Mutating a nanobody against a MoaD/ThiS family protein

The target was a MoaD/ThiS family protein from Bacteroidota: MQLTIKYFGPLTDITGCREERFEFEKGKTVSELLIALHGKYPELAEQKFKVAHNRELAEGNTRVTSTEIGLLPPFAGG

The starting nanobody, numbered sequentially along its chain, was: QVQLAETGGGLVQPGGARTLSCAASESLSSFVAVGWYRQAPGKPRELVAEIIGDVPGGYGDSLKGRFTISRDNAANTVNLQMNNLAPEDTALYYCNAVYETGRRIEEYWGQGTQVTVSS

Computed backbone of the complex, before any changes:
């Protein structure tokens, strides 16, 4: 499936884009998605952020079943 | 319901400057992100600048160096200072706020304010 991944704030300095289309296997977990993203953007591994899946905060074991993914850095200079 | 209201749009000459303002019905400091987007005719809406928590940023602002975002906590507004405007900056400019409620992410948009940079 093709995800639409949005990067917020300083994460855009790492990815060079606000939003991108990213091919990913439906039903894999958020943790597996992050591994794939770390492969493309190694500096993401050094950043703290939350993952939103279909407009809800997700945990590593959440299965990716919607195309909407957001990476949101923490508040107040995390 | 969060309500966002943009002001400051209008007609401007090339090379000119303009400040857009976004007023909110809730405290802007409680949002995950607040920012400005724009949409030119026939183009997708694009991020111009945003504030995450208290940290301003966004690739629009960092790419051009002409636009500066700031938050005025006393007035409860998010402002976009635009300098050295060019015809390609002509667009409908939208205020956006992202709010976290429990585990849900809610997004709110204003109605937009038109900025037209003519000849």
């Amino acid at each position: 499936m093709q995800l639409t991944i949005k990067y917020f704030g300083p994460l855009t300095d790492i990815t060079g884009c606000r939003e991108e289309r990213f091919e990913f296997e439906k039903g894999k977990t958020v943790s597996e998605l992050l591994i794939a993203l770390h492969g493309k953007y190694p500096e993401l591994a050094e950043q703290k952020f939350k993952v939103a899946h279909n407009r809800e905060l997700a945990e590593g074991n959440t299965r990716v079943t919607s195309t909407e993914i957001g990476l949101l850095p923490p508040f107040a200079g995390g | 319901q969060v309500q966002l209201a943009e002001t400051g749009g209008g007609l401007v000459q090339p090379g000119g400057a303009r400040t857009l303002s976004c007023a909110a019905s809730e405290s802007l400091s409680s949002f995950v992100a607040v920012g400005w987007y724009r949409q030119a005719p026939g183009k997708p809406r694009e991020l111009v600048a945003e504030i995450i928590g208290d940290v301003p940023g966004g690739y629009g602002d960092s790419l051009k160096g002409r636009f500066t975002i700031s938050r005025d906590n006393a007035a409860n507004t998010v402002n976009l200072q635009m300098n050295n405007l060019a015809p390609e900056d002509t667009a409908l400019y939208y205020c956006n706020a992202v709010y976290e409620t429990g585990r849900r992410i809610e997004e709110y948009w204003g109605q937009g304010t038109q900025v037209t940079v003519s000849s």

All structures and binding outcomes here were computed by a prediction model, not measured.

Round 1 combined E50N and I105W. In the nanobody, E50 of CDR2 formed a salt bridge with target R18 and a hydrogen bond to the backbone of target G9. I105 of CDR3 lay against target R55 and L57, sharing a backbone hydrogen bond with R55. The modelled interaction became much weaker, and the variant could not be placed reliably. Losing the charge at 50, adding bulk at 105, or both may have been responsible.

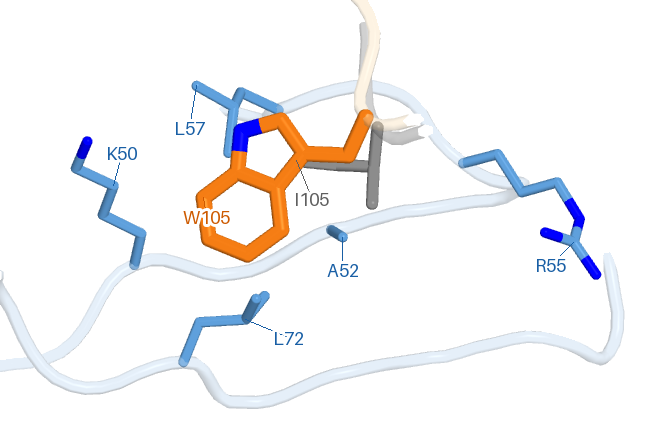
I105W overlaid on the earlier pose near target R55, L57 and L72, with the old side chain gray, the new one orange and target residues blue. Only one of the repeated predictions is pictured each time, with dashes for its possible hydrogen bonds; the description keeps to bonds found in a majority of the models.

Round 2 applied V55Y and E100M to the starting design. V55 in CDR2 had no consistent partner, while E100 in CDR3 paired with target K50 and touched target L57. The modelled interaction strengthened, making this the current lead. The new tyrosine grazed target P74, and M100 rested against target L57 and F75. Nanobody A33, D54 and Y59 also gained contacts with target F8, A76 and G9, respectively. Methionine plausibly suited its greasy neighbours well enough to offset the lost salt bridge, though either mutation could have driven the gain.

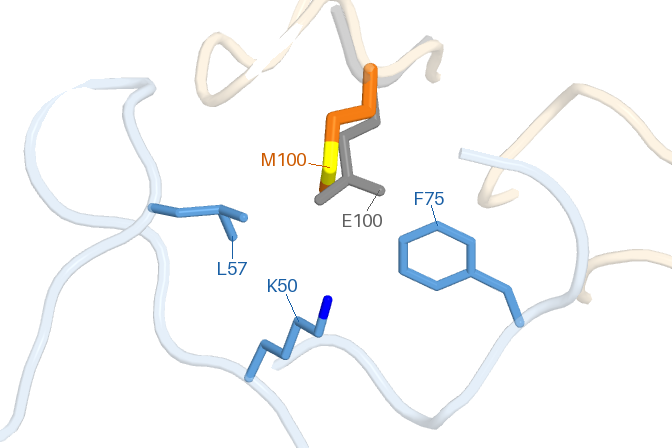
E100M beside target K50, L57 and F75.

Round 3 tried Y59D and R103D. Y59 in CDR2 covered target G9 and P10. R103 in CDR3 leaned on target L57, hydrogen-bonded to its backbone and formed a salt bridge with target E59. The result was a far weaker modelled interaction, with no dependable binding geometry. Aspartate at 103 would have faced a like charge, and at 59 it removed a broad ring from a nonpolar surface.

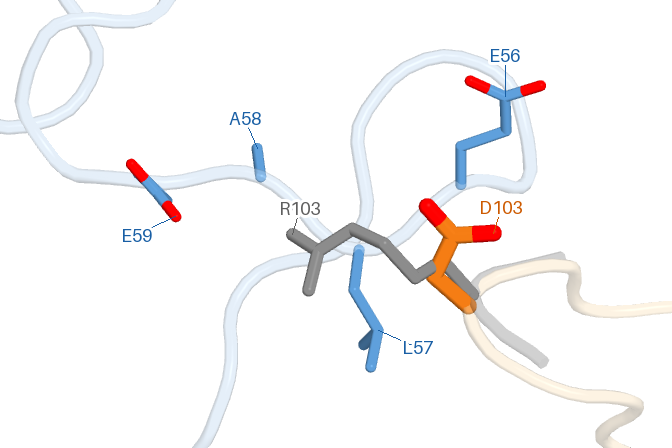
R103D near target E56, L57 and E59.

In round 4, Y55D and Y59K replaced the CDR2 tyrosines that brushed target P74 and covered target G9 and P10. This weakened the modelled interaction. Neither new residue kept a persistent contact, probably because proline and glycine offer good surfaces for a flat ring but no charge to pair with.

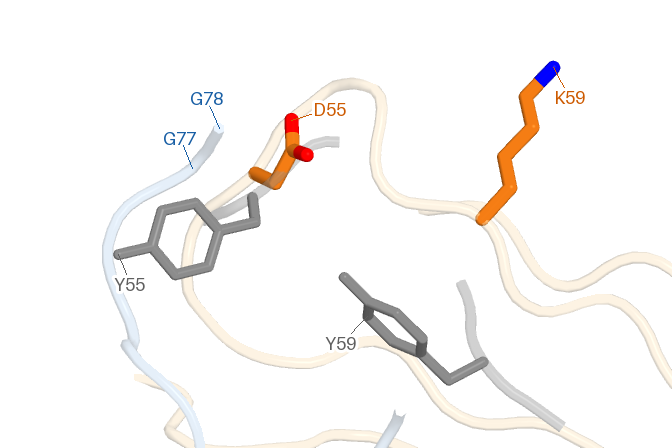
Y59K and Y55D with target G77 and G78, the old nanobody overlaid on the new pose.

Round 5 paired V32I with Y59F. V32 in CDR1 touched target L72 and F75, and Y59 still sat over target G9 and P10. The modelled interaction was essentially unchanged, so the current lead stayed. F59 kept the tyrosine's contacts, suggesting that the ring mattered more than its hydroxyl. I32 touched only F75, while nanobody A33 and I52 lost contact with target F8 and P73, respectively.

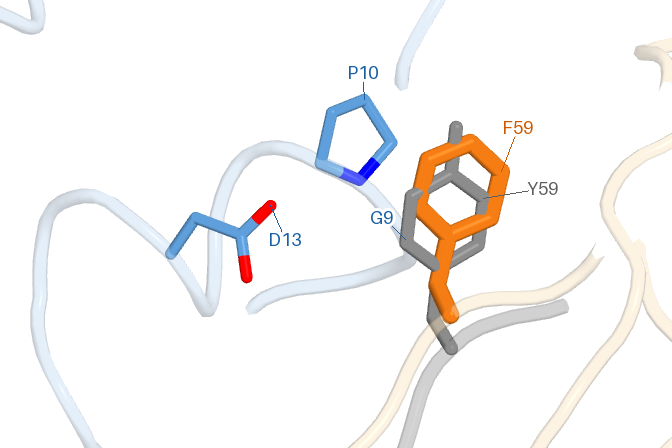
Y59F beside target G9, P10 and D13.

Round 6 brought together V32W, A33F and E107D. In CDR1, V32 met target L72 and F75, and A33 met target F8. E107 in CDR3 had no regular partner. The modelled interaction weakened sharply, and no trustworthy complex emerged. Large rings at neighbouring positions may have overfilled a space where small side chains already reached the target.

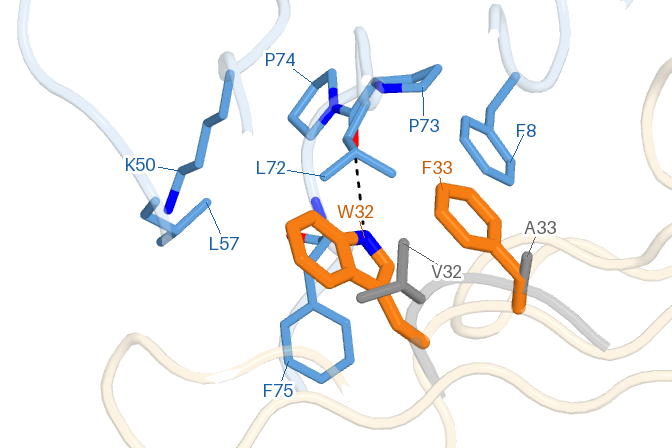
V32W and A33F among target F8, L72, P73 and F75.

The mutations in round 7 were V32T and I105D. V32 bordered target L72 and F75, while I105 in the current lead nestled among target A52, R55, L57 and L72. A much weaker modelled interaction followed, without a credible docking arrangement. Both mutations put polar groups against hydrophobic residues, a cost that the nearby charge of target R55 apparently could not repay.

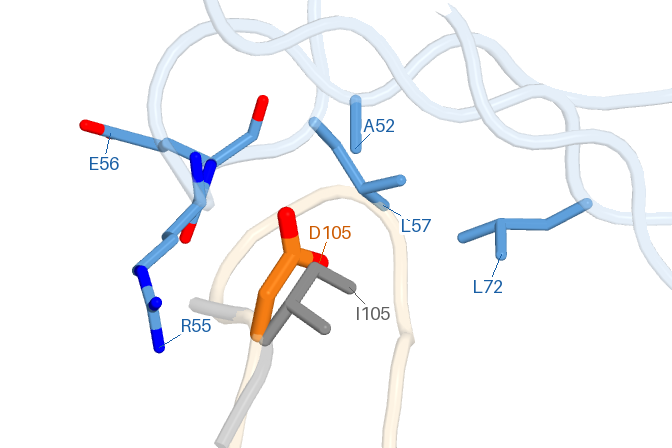
I105D overlaid on the earlier pose near target A52, R55, L57 and L72.

Round 8 tested V32R, Y59F and R103Y, altering the residues that contacted target L72 and F75, G9 and P10, and L57 and E59, respectively. The modelled interaction was far weaker, and the nanobody's position was left uncertain. Since Y59F had been tolerated in round 5, the likelier causes were a charge introduced into hydrophobic surroundings at 32 and the loss of arginine at 103.

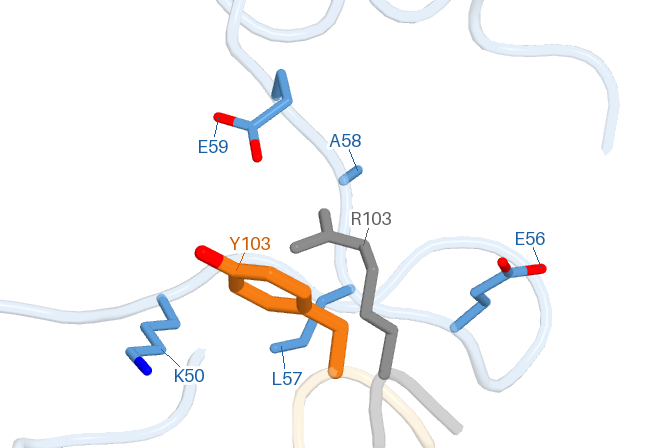
R103Y overlaid on the earlier pose near target E56, L57 and E59.

Round 9 introduced V32W, Y59L and I105W. The old residues touched target L72 and F75, G9 and P10, and the patch around R55 and L57, respectively. The modelled interaction got weaker. W32 reached target F8, L72 and P73. W105 touched target F8 and R55 and kept its backbone hydrogen bond, but left A52, L57 and L72. L59 found no lasting partner, and nanobody A33, I52 and D54 each lost a contact. The tryptophans seemed to make their new contacts at the expense of the surrounding fit.

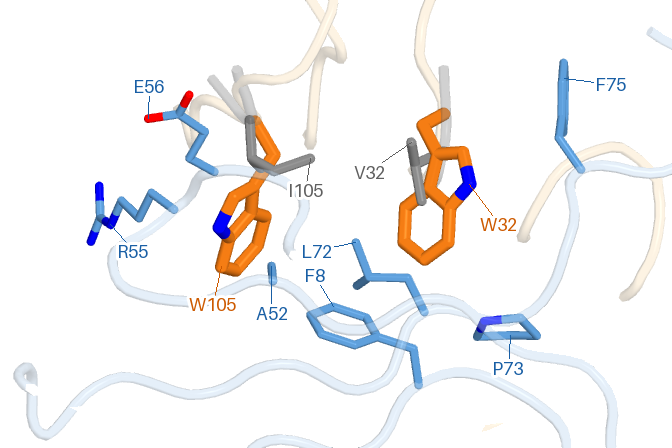
I105W and V32W with target F8, R55, L72 and P73.

Round 10 made the CDR3 mutations I105L and E106D. I105 contacted target A52, R55, L57 and L72, whereas E106 had no stable partner. The modelled interaction grew stronger, and this variant became the current lead. L105 retained the backbone hydrogen bond to target R55 and lay against R55 and L72, while D106 remained unengaged. Nanobody Y55 gained a hydrogen bond to the backbone of target P74, and nanobody D54 lost target A76. Leucine may have let the loops settle differently, but the local contacts alone did not explain the gain.

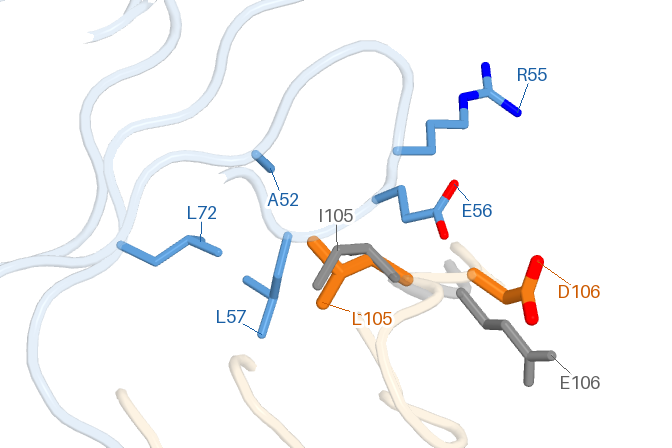
I105L and E106D near target R55, L57 and L72.

Round 11 combined Y55V and R103S. Nanobody Y55 now rested on target P74 and hydrogen-bonded to its backbone, while R103 held target L57 and E59. The modelled interaction lost strength. V55 made no consistent contact. S103 kept the main-chain bond to L57 and added a hydrogen bond to target E56, but lacked arginine's other contacts. Nanobody Y59 also left target G9 and P10, and L105 left target L72, suggesting that the shorter side chains loosened the wider interface.

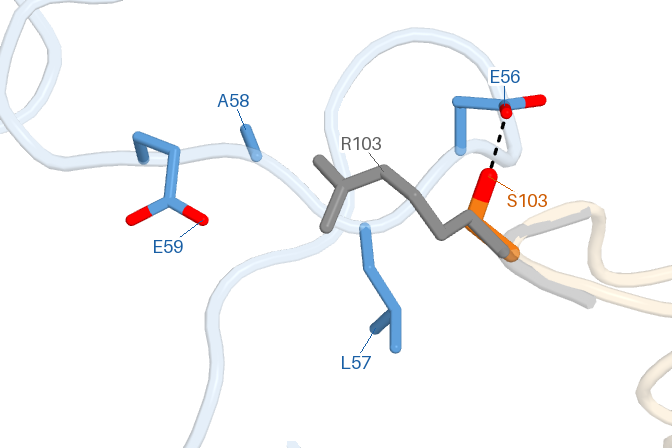
R103S beside target E56, L57 and E59.

Round 12 tried E50T, L105Q and E107D. Nanobody E50 engaged target G9 and R18, L105 lay against target R55 and L72, and E107 skimmed target K6. This made the modelled interaction much weaker, with no reliable placement. As in round 1, the acid at 50 was gone, and as in round 7, position 105 had turned polar. Either could have accounted for the loss.

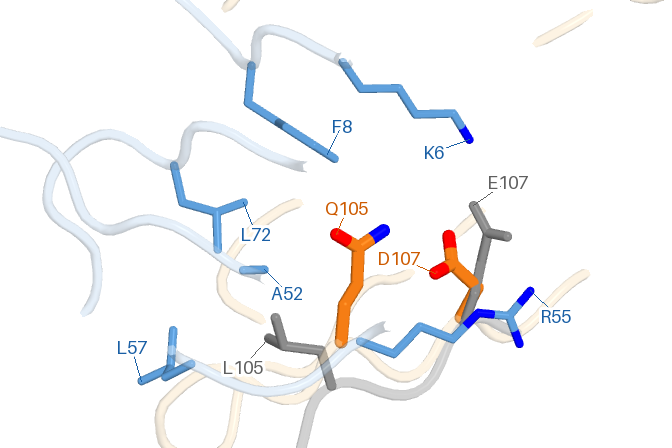
L105Q and E107D overlaid on the earlier pose near target K6, R55 and L72.

In round 13, Y55R and R103F replaced the tyrosine bonded to target P74 and the arginine spanning target L57 and E59. The modelled interaction fell away steeply, leaving no convincing complex. Phenylalanine could in principle have leaned on L57, but it offered neither a side-chain hydrogen bond nor a positive charge, and position 55 had lost its ring as well.

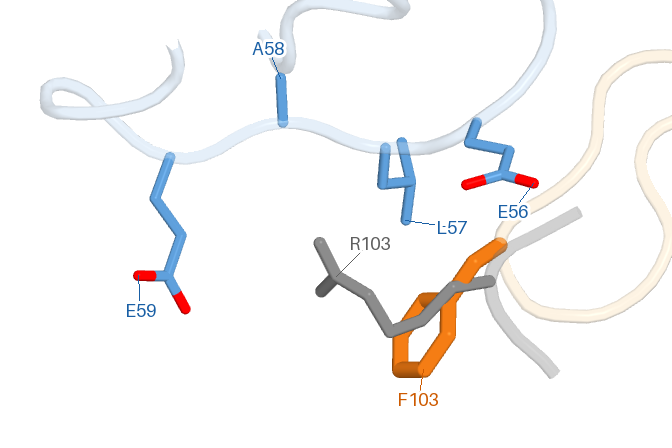
R103F near target E56, L57 and E59.

Round 14 paired R103G with E107Q. R103 gripped target L57 and E59, and E107 made only glancing contact with target K6. The modelled interaction came out far weaker, and the binding geometry was unresolved. Glycine removed the whole side chain at 103 and may have made CDR3 floppier, although the loss of charge at 107 could also have contributed.

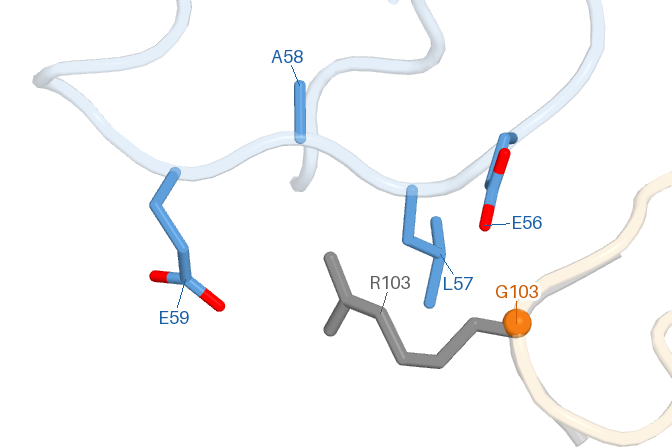
R103G overlaid on the earlier pose near target E56, L57 and E59.

Round 15 tested Y55R with R103H, again changing the residues that met target P74 and target L57 and E59. The modelled interaction weakened. The arginine at nanobody position 55 only grazed P74, and H103 kept just the main-chain bond to L57. Nanobody Y59 lost target G9, and L105 lost target L72. Histidine, shorter and mostly uncharged, appeared to be an incomplete substitute for arginine, though less disruptive than phenylalanine had been alongside the same Y55R.

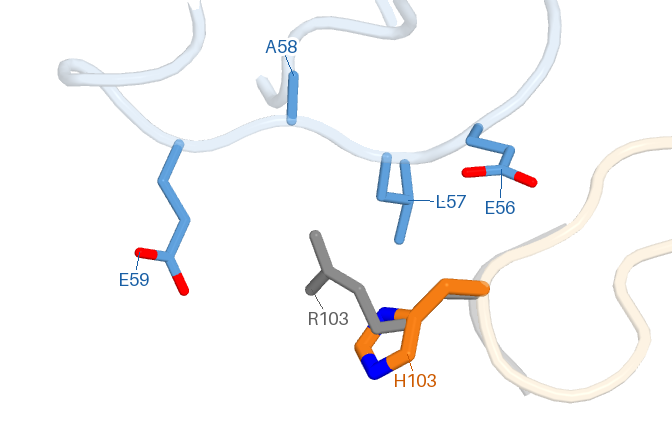
R103H beside target E56, L57 and E59.

Round 16 applied V32W and I52V. V32 touched target F75 in the current lead, and I52 of CDR2 touched target F8, G9 and P73. The outcome was a weaker modelled interaction. W32 spread across target F8, L72, P73 and F75, while V52 reached only G9. Nanobody A33 lost target F8, and Y55 lost its hold on target P74. As in round 9, the tryptophan may have crowded out its neighbours.

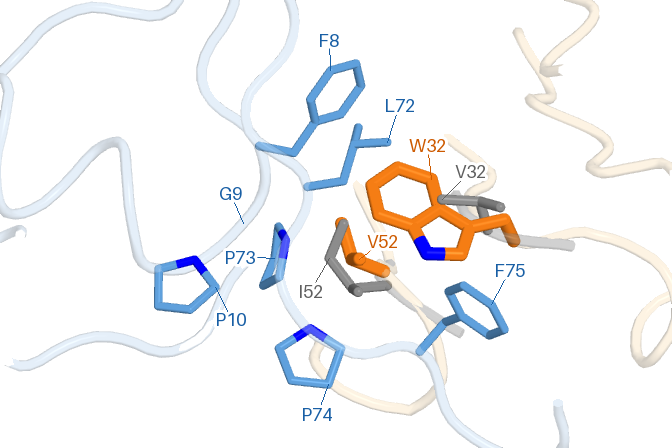
I52V and V32W among target F8, G9, P73 and F75.

Round 17 combined I52V, V98I and E107D. Nanobody I52 contacted target F8, G9 and P73, while in CDR3, V98 brushed target F8 and E107 brushed target K6. The modelled interaction became stronger, and the variant took over as the current lead. V52 met target F8, G9 and F75, the larger I98 settled against F8, and D107 formed a salt bridge with target R55. Nanobody Y55 extended onto target P10 and P73, although E50 lost its hydrogen bond to target G9. Better packing and the new charge pair probably both helped. I52V and E107D had each appeared in weaker variants, a reminder that a combination's outcome does not settle the value of each mutation.

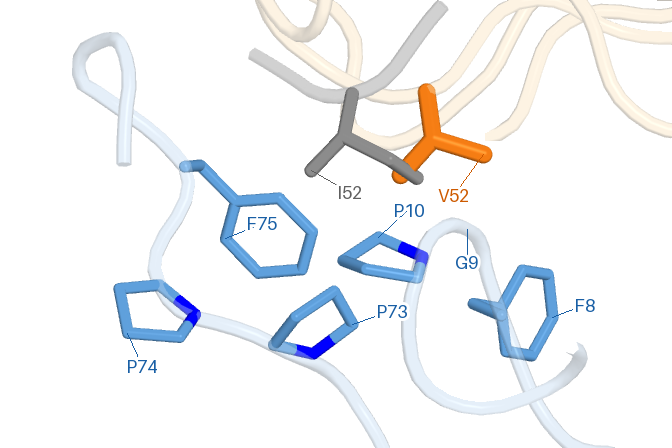
I52V beside target F8, G9, P73 and F75.

The round 17 variant was the best overall, carrying I52V, V55Y, V98I, E100M, I105L, E106D and E107D. Its modelled interaction was far stronger than the starting design's, and its interface was predicted with moderate confidence.

Its sequence was: QVQLAETGGGLVQPGGARTLSCAASESLSSFVAVGWYRQAPGKPRELVAEIVGDYPGGYGDSLKGRFTISRDNAANTVNLQMNNLAPEDTALYYCNAIYMTGRRLDDYWGQGTQVTVSS

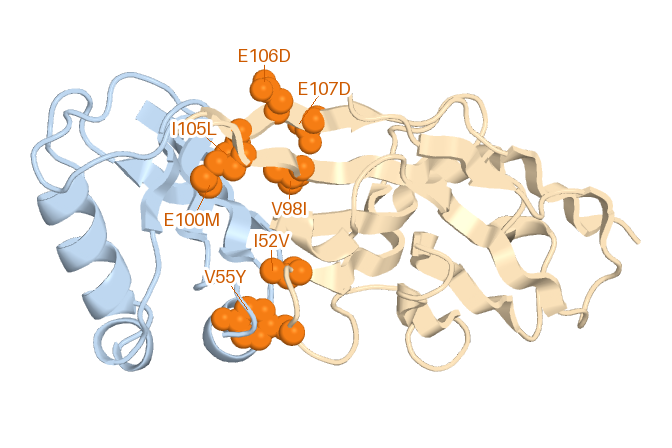
The whole final complex, with the target pale blue, the nanobody pale orange and side chains that differ from the start shown as orange spheres.

For this target, the predictions favored compact hydrophobic side chains against F8, L57, L72 and F75, supplied by nanobody V32, A33, V52, I98, M100 and L105. They favored aromatic rings over the target's prolines: tyrosine at nanobody position 55, which also hydrogen-bonded to the backbone of P74, and tyrosine or phenylalanine at 59, over G9 and P10. In CDR3, positions 103 and 105 formed backbone hydrogen bonds with target L57 and R55, and every variant that replaced R103 was predicted to be weaker. Acids were favored opposite the target's arginines, with nanobody E50 facing R18 and D107 facing R55.

The predictions argued against large rings at nanobody positions 32, 33 and 105, polar or charged residues at 32 and 105, and removing the rings at 55 and 59 or the acid at 50. Because every round changed several residues at once, these preferences remain inferences from combinations.